# A nanobody against a bacterial copper-binding protein

The target, a copper-binding protein from Pseudomonadota (possibly a single domain of it): MLSVTAAAWTPGAFAQAAPANQAAAPASADLTDGEIRKVDKTTGKITIKHGRIKHLDMPAMTMVFQARDATLLDKVQAGDKVRFGADKDGEKLIVTDIQPIR

The starting nanobody: DVQLVESGGGLVQPGGSLRLSCAYSGSTYRPNTVDWYRQAPGKERELVAGIRFGSGGYADSTNYADSVKGRFTISRDSAKNTVYLQMNSLKPEDTAVYYCNAKVFRPARISSYWGQGTQVTVSS

The two are predicted to dock like this:
Amino acid sequence: MLSVTAAAWTPGAFAQAAPANQAAAPASADLTDGEIRKVDKTTGKITIKHGRIKHLDMPAMTMVFQARDATLLDKVQAGDKVRFGADKDGEKLIVTDIQPIR
Amino acid sequence: DVQLVESGGGLVQPGGSLRLSCAYSGSTYRPNTVDWYRQAPGKERELVAGIRFGSGGYADSTNYADSVKGRFTISRDSAKNTVYLQMNSLKPEDTAVYYCNAKVFRPARISSYWGQGTQVTVSS
Repeated sequence: MLSVTAAAWTPGAFAQAAPANQAAAPASADLTDGEIRKVDKTTGKITIKHGRIKHLDMPAMTMVFQARDATLLDKVQAGDKVRFGADKDGEKLIVTDIQPIR
Repeated sequence: DVQLVESGGGLVQPGGSLRLSCAYSGSTYRPNTVDWYRQAPGKERELVAGIRFGSGGYADSTNYADSVKGRFTISRDSAKNTVYLQMNSLKPEDTAVYYCNAKVFRPARISSYWGQGTQVTVSS
């Protein structure tokens, strides 16, 4: 279940009117900086020390996420610095994208 | 589950003060964060103030929206399982329904709970 605070009461009558020219911006603004602390390919879980995640109202912390797709875990290892996408499916915390930083 | 009950709202003149309370109760899990949001008619719900509960001897950390810094103070009393929002120097633009939100962080899970809201009206 998505956070009720974000969506239901003020759905984008104004947000739908946001300038269309900004739609060309890449989705990288939705990514969060983090450092991989542990990868568990058996369970599909990944532990990340991350910065603030505004759309989930999460402070900077170290947290476990479920990878949406097991192949995301093939791209990273403990110690890697990353930018990652996170989302919530009901109460489950999911990593939706991971981009290693060289 | 965590249950939240807000109280302390009411009608107050500009420049006045109110203290809102958010009492939390429930199962084994204590909140990790409690935030106050507000929603004025025709506006989006906005974050007003938040508190992250400290542990292991560390102090709580707090944050505030720019519009309320210096006027509002969030605090808690762990013995009473209550988070407070002290609102001073109230302005008509502070008029809104105020909601508290508690979050519990668990491995690969985040649970979010809302109170019912309490009306604050600032009017001369």

The site centered on target residues Asp57 to Val64 and Lys88 to Leu93. It combined nonpolar side chains (Met58, Pro59, Met61, Met63, Val64, Leu93) with two acids, Asp57 and Glu91. The nanobody met it mainly through CDR3, with help from its CDR2 Arg52 and framework Tyr37. Numbering is sequential along each chain, without an antibody scheme.

All structures and outcomes here are a model's predictions, plausible but untested by experiment. Each variant made two changes to the nanobody and was compared with the incumbent, the best design up to that point.

## Phe105→Asp and Tyr113→Ser

Phe105→Asp with Tyr113→Ser, both in CDR3, was disfavored by the calculation. Phe105 had lain against target Pro59, Met61 and Met63, whereas Tyr113 only grazed target Glu91. The variant had no reliable binding geometry, plausibly because a carboxylate is a poor substitute for an aromatic ring on a nonpolar patch. The starting design remained the incumbent.

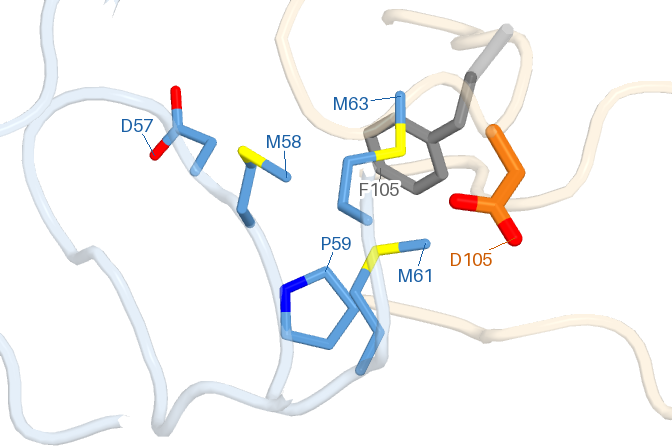
Phe105→Asp near target Pro59, Met61 and Met63, with the old side chain gray, the new one orange and target residues blue. Only one of the repeated predictions is pictured each time, with dashes for its possible hydrogen bonds; a bond that most other predictions lack is treated as absent in the text.

## Lys103→Thr and Phe105→Thr

The pair Lys103→Thr and Phe105→Thr was predicted to destabilize the complex. Lys103 had formed a salt bridge with target Asp57, which a short, neutral threonine cannot do. The second threonine offered the methionines much less surface than a phenyl ring. Either loss could explain why the model could not place this variant.

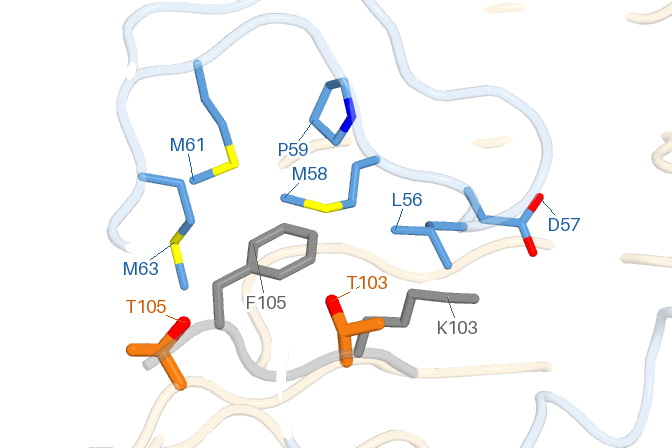
Lys103→Thr and Phe105→Thr beside target Asp57, Pro59, Met61 and Met63.

## Arg109→Gly and Ile110→Gln

The calculation disfavored Arg109→Gly with Ile110→Gln, leaving the pose uncertain. Arg109 had rested on target Glu91. Ile110 had fitted against target Met58, Lys88 and Leu93 while its backbone hydrogen-bonded to that of Glu91. Glycine probably loosened this segment, and glutamine brought a polar amide to a largely hydrocarbon contact.

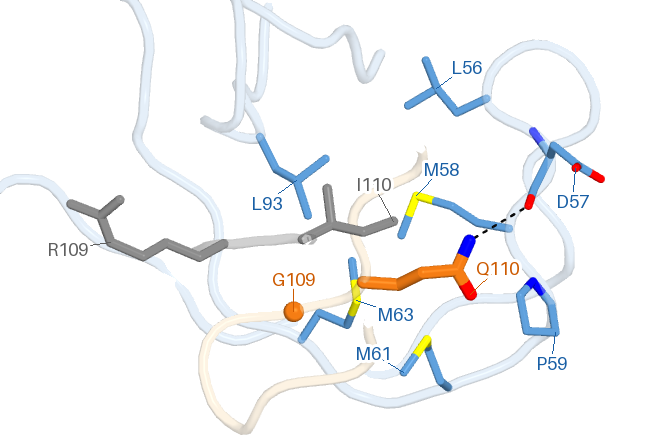
Arg109→Gly and Ile110→Gln with target Asp57, Met58, Met63 and Leu93.

## Arg106→Ala and Ser111→Gly

Combining Arg106→Ala with Ser111→Gly was predicted to destabilize the complex. Both original residues had engaged target Glu91, the arginine through a salt bridge and the serine through a hydrogen bond. Neither replacement had a polar side chain to offer, and no dependable pose emerged.

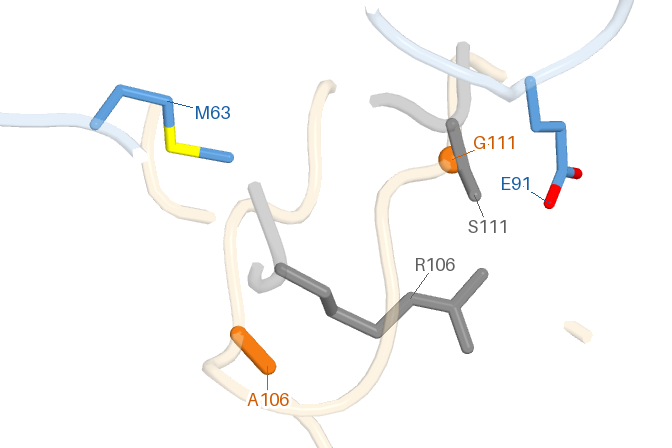
Arg106→Ala and Ser111→Gly near target Met63 and Glu91.

## Pro107→Val and Ala108→Val

The variant carrying Pro107→Val and Ala108→Val was disfavored by the calculation, and its placement was unresolved. Pro107 had touched target Val64. Ala108 had nestled against target Val64 and Phe65, forming backbone hydrogen bonds with Val64 and Leu93. Such close approach of main chains may have left too little room for a branched side chain at 108.

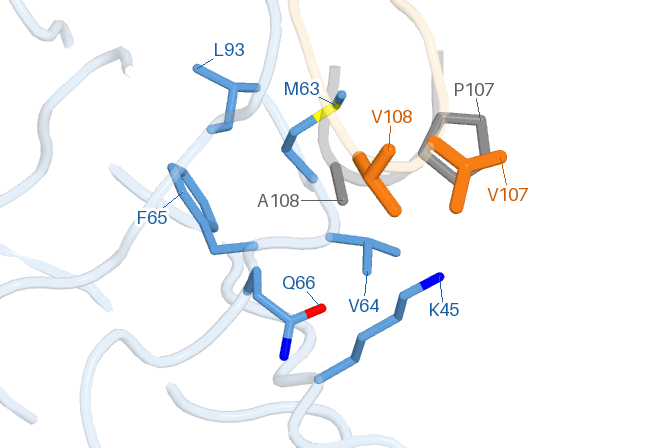
Pro107→Val and Ala108→Val against target Val64, Phe65 and Leu93.

## Lys103→Tyr and Pro107→Lys

Together, Lys103→Tyr and Pro107→Lys were predicted to destabilize the complex. Tyrosine removed the positive charge paired with target Asp57, while lysine put a flexible cation where proline had met target Val64. Without a trustworthy pose, the two effects could not be separated.

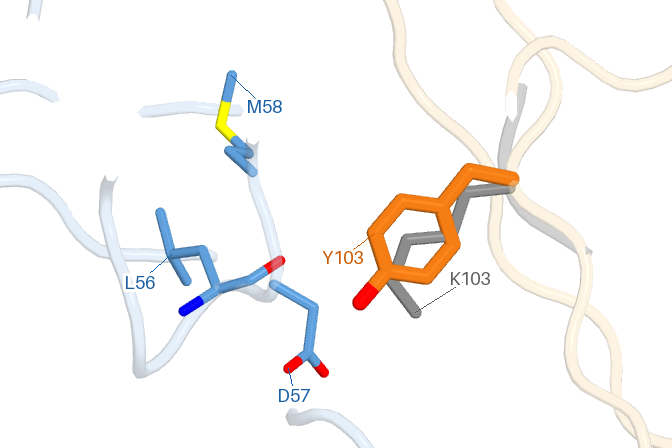
Lys103→Tyr beside target Leu56, Asp57 and Met58.

## Arg109→Asn and Ile110→Gln

Arg109→Asn with Ile110→Gln was disfavored by the calculation. The model again settled on no clear arrangement, although position 109 now kept a side chain. This cast suspicion on the recurring glutamine, in place of the isoleucine that had touched target Leu93, but both variants also lacked the arginine beside target Glu91.

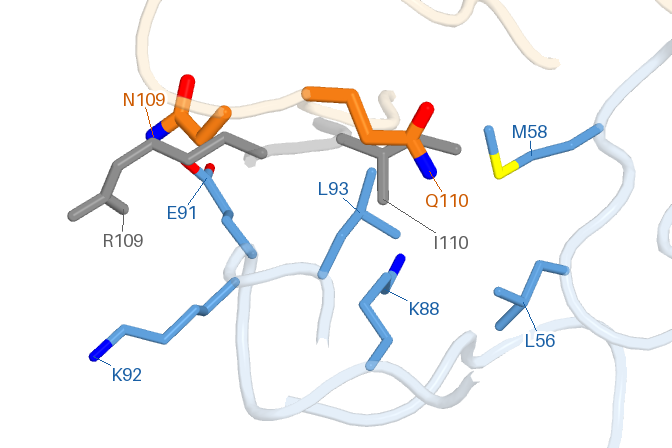
Arg109→Asn and Ile110→Gln near target Met58, Lys88, Glu91 and Leu93.

## Lys103→Arg and Arg109→Gly

A variant with Lys103→Arg and Arg109→Gly was predicted to destabilize the complex and could not be docked with confidence. Ile110 was intact, as was a positive charge for target Asp57. The broader guanidinium group may have fitted poorly there, or glycine may have cost the loop its support on target Glu91.

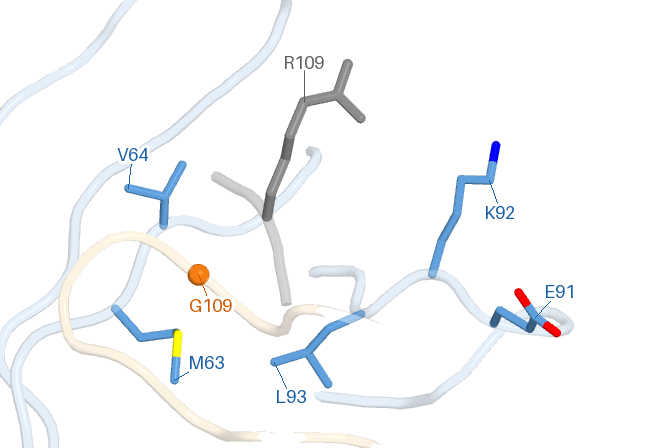
Arg109→Gly with target Glu91, Lys92 and Leu93.

## Pro107→Met and Ile110→Val

Pro107→Met with Ile110→Val left the predicted stability essentially unchanged. Met107 kept the contact with target Val64 and reached target Lys45. Val110 lost target Met58 but retained Lys88, Leu93 and the backbone bond to Glu91.

The pose shifted, and gains apparently offset losses. Nanobody Tyr37 engaged the backbone of target Asp57, and nanobody Glu44 paired with target Lys54. Meanwhile Phe105 left target Pro59, and Ala108 lost its backbone bond to target Val64. The starting design stayed the incumbent.

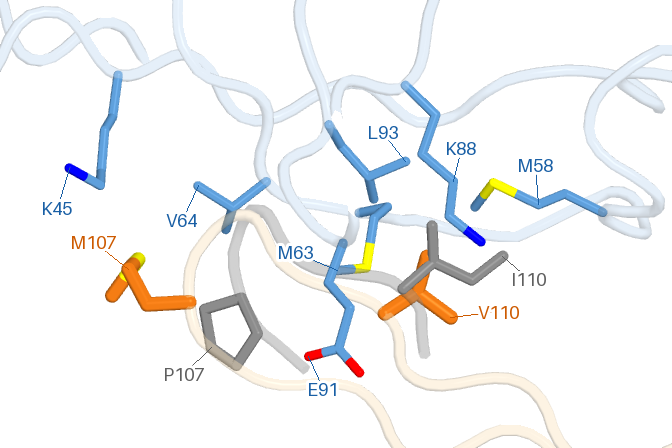
Pro107→Met and Ile110→Val among target Lys45, Val64, Lys88 and Leu93.

## Ala108→Lys and Ser112→Glu

The calculation disfavored the combination of Ala108→Lys and Ser112→Glu, finding no firm pose. Ser112 had only brushed target Lys88, whereas Ala108 had sat tightly against target Val64 and Phe65. Crowding by the long lysine therefore seemed the likelier cause.

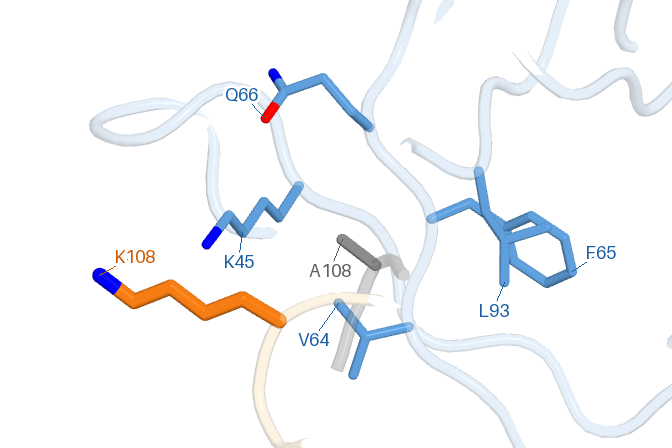
Ala108→Lys near target Lys45, Val64, Phe65 and Leu93.

## Ala108→Leu and Ile110→Asn

Ala108→Leu with Ile110→Asn was predicted to destabilize the complex, whose geometry became indeterminate. Leucine matched the nonpolar character of target Val64 and Phe65 but was probably too large. Asparagine, meanwhile, replaced the hydrocarbon that had covered target Met58 and Leu93.

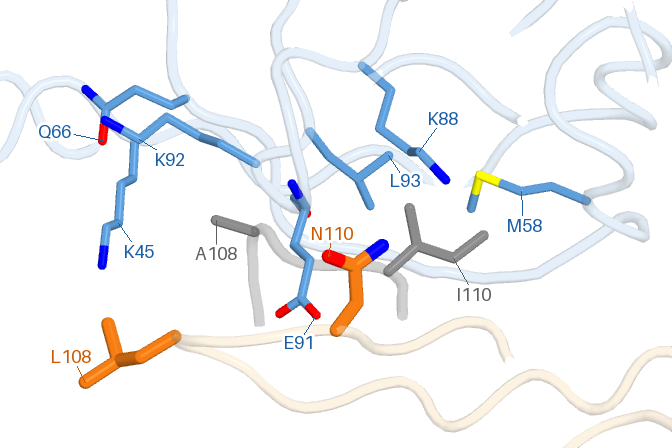
Ala108→Leu and Ile110→Asn with target Lys45, Met58, Lys88 and Leu93.

## Arg109→Gln and Ser111→Gly

The pairing of Arg109→Gln and Ser111→Gly was disfavored by the calculation. It removed both a positive charge and a hydrogen-bonding hydroxyl from around target Glu91. No convincing pose remained, suggesting that a neutral amide could not make up for them.

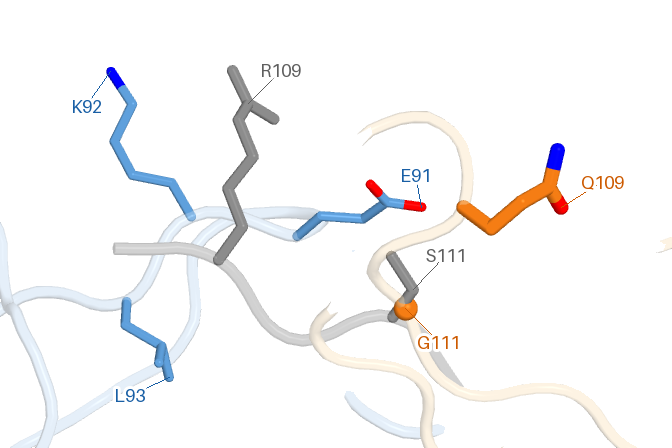
Arg109→Gln and Ser111→Gly beside target Glu91, Lys92 and Leu93.

## Arg52→Leu and Ile110→Lys

Arg52→Leu in CDR2, with Ile110→Lys, was predicted to destabilize the complex. The nanobody's Arg52 had lain on target Pro59 and hydrogen-bonded to the backbone of Ala60, a bond unavailable to a leucine side chain. Lysine at 110 would have faced nonpolar target Leu93 and the like charge of Lys88, though the pose was too uncertain to confirm this.

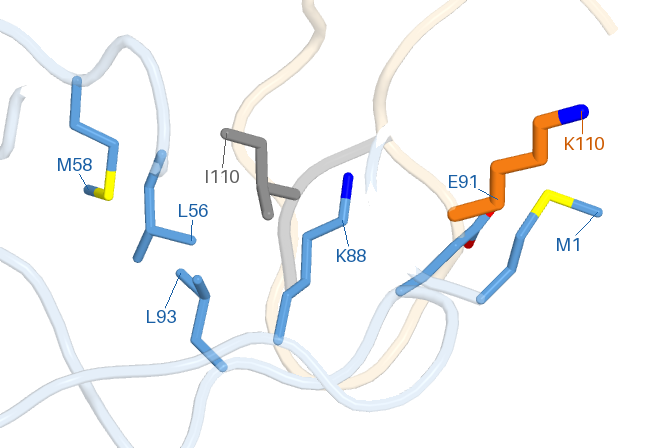
Ile110→Lys near target Met58, Lys88, Glu91 and Leu93.

## Arg52→Phe and Ala108→Gly

Arg52→Phe with Ala108→Gly was favored by the calculation. Phe52 gave up the hydrogen bond to target Ala60 but stayed on Pro59, and aromatic rings generally stack well on proline. Gly108 shed the packing against target Val64 and Phe65 while keeping the backbone bonds to Val64 and Leu93.

No contact was gained at either position, so relief of crowding or better ring packing could only be inferred. This variant became the incumbent, with both changes carried forward.

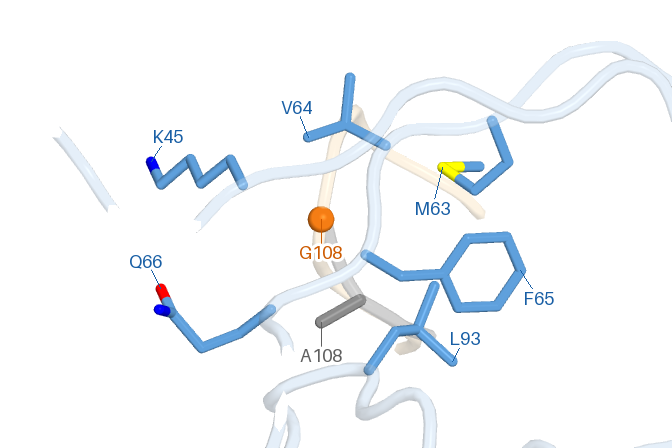
Ala108→Gly beside target Val64, Phe65 and Leu93.

## Val104→Arg and Ser111→Thr

The calculation was about indifferent to Val104→Arg with Ser111→Thr. Neither residue at 104 made lasting contact with the target. The pose shifted, and Thr111 rested against target Glu91 where serine had hydrogen-bonded to it, suggesting that this bond was replaceable. Neither change was kept.

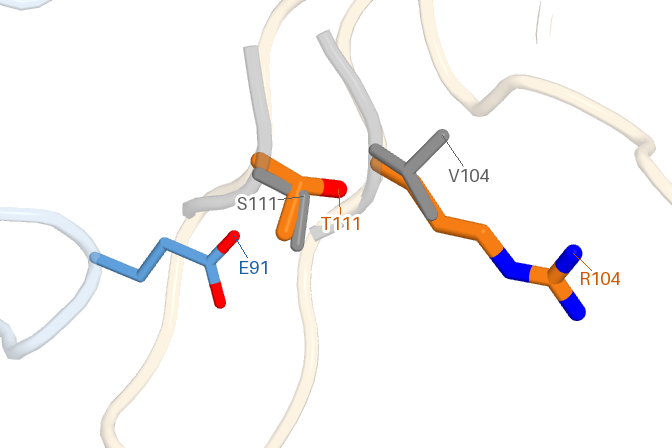
Val104→Arg and Ser111→Thr with target Glu91.

## Pro107→Asp and Ser112→Glu

Pro107→Asp with Ser112→Glu was predicted to stabilize the complex greatly. The new side chains' own contacts did not explain this. Asp107 only skimmed target Met63 and Val64, where proline had pressed on Val64, and position 112 had no persistent partner before or after.

The nanobody, however, moved. Its CDR1 Asn32 reached target Pro59, its Thr33 hydrogen-bonded to the backbone of target Asp57, and Phe105 gained contact with Asp57. The bonds from Gly108 to target Val64 and from Ser111 to target Glu91 were lost. The gain plausibly came from this reseating, though neither change could be credited alone. Both passed into the new incumbent.

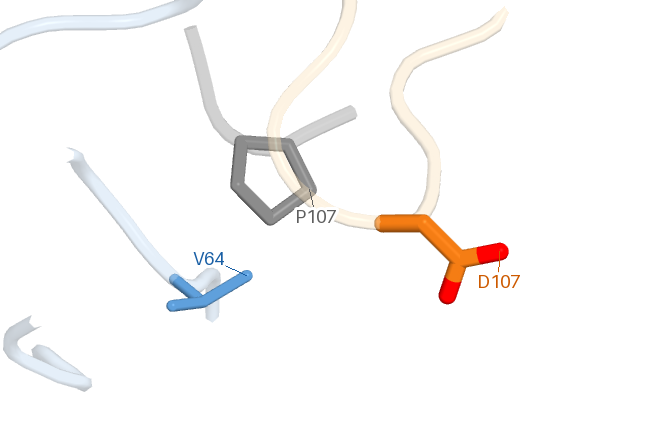
Pro107→Asp next to target Val64.

## Arg106→Glu and Ser111→Leu

Arg106→Glu with Ser111→Leu was strongly disfavored by the calculation and had no well-defined pose. In the incumbent, Arg106 only grazed target Met63 and Ser111 only grazed target Glu91, so lost contacts explained little. Another acid in CDR3 may have repelled Glu91, or leucine may have crowded it.

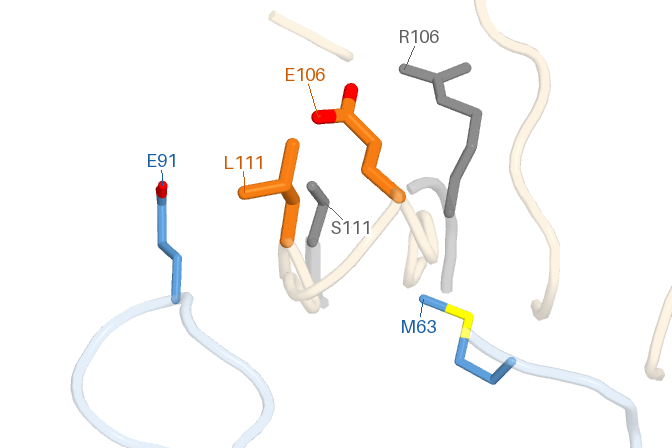
Arg106→Glu and Ser111→Leu near target Met63 and Glu91.

## Asp35→Glu and Gly108→Arg

The model predicted that Asp35→Glu with Gly108→Arg would greatly destabilize the complex, and could not locate the nanobody reliably. Asp35 in CDR1 already lay close to the like-charged target Asp57, and glutamate kept that charge on a longer arm. Arginine added bulk where Gly108 bonded to the backbone of target Leu93, consistent with crowding by every enlargement tried at 108.

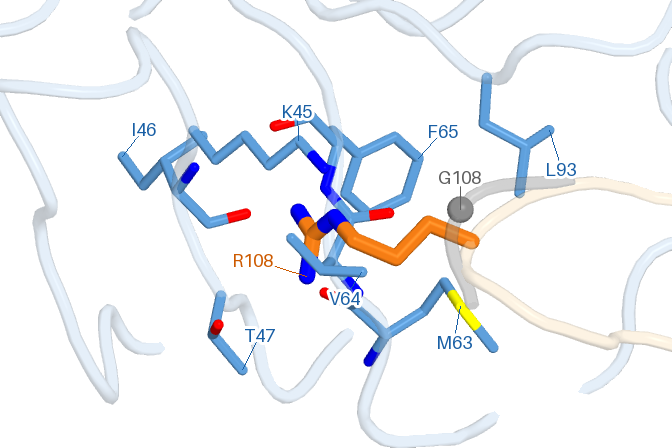
Gly108→Arg among target Lys45, Val64, Phe65 and Leu93.

## Lys103→Arg and Ile110→Phe

Lys103→Arg with Ile110→Phe was heavily disfavored by the calculation, with no credible pose. Each change preserved chemical class but altered shape. Arginine may have disturbed the salt bridge to target Asp57, or the rigid ring may have overfilled the space beside target Lys88, Glu91 and Leu93. The incumbent stood.

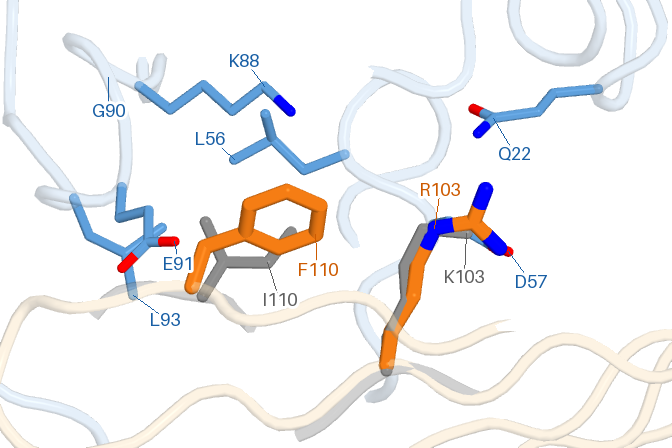
Lys103→Arg and Ile110→Phe with target Asp57, Lys88, Glu91 and Leu93.

## What the target asks of a binder

The best design overall carried Arg52→Phe, Pro107→Asp, Ala108→Gly and Ser112→Glu: DVQLVESGGGLVQPGGSLRLSCAYSGSTYRPNTVDWYRQAPGKERELVAGIFFGSGGYADSTNYADSVKGRFTISRDSAKNTVYLQMNSLKPEDTAVYYCNAKVFRDGRISEYWGQGTQVTVSS

It was strongly favored over the starting design by the calculation, and its interface was modelled with confidence.

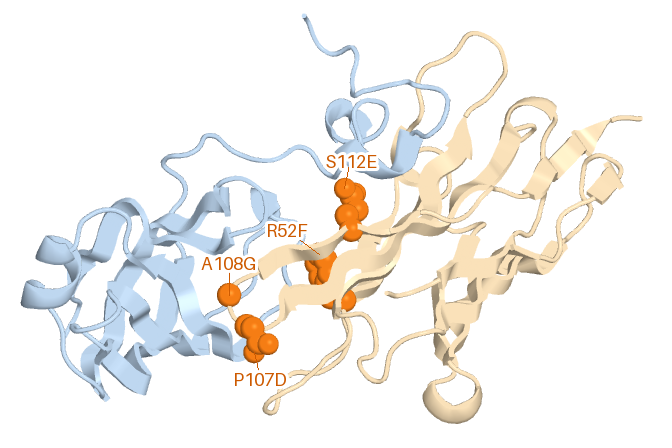
The whole final complex, with the target pale blue, the nanobody pale orange and side chains that differ from the start as orange spheres.

The predictions favored aromatic cover for the target's nonpolar stretch. Nanobody Phe105 lay across target Asp57, Met58, Pro59, Met61 and Leu93, while nanobody Phe52 met target Arg52, Asp57 and Pro59. Nanobody Asn32 and Thr33 added contacts to that same target loop.

They also favored a cation for each target acid: Lys103 for Asp57, and Arg109, which formed a salt bridge in the final model, for Glu91. Backbone pairing with target Leu93 and Glu91 was best served by a minimal residue at 108 and a branched aliphatic one at 110, where valine was tolerated alongside methionine at 107. Acids at 107 and 112 were favored as a pair, despite making little direct contact.

Because changes always came in twos, the warnings are inferences. The predictions argued against anything larger than alanine at 108, polar or aromatic side chains at 110, and small polar ones at 105. They likewise discouraged replacing Lys103 (even with arginine), Arg106 or Arg109, and putting glycine or leucine at 111.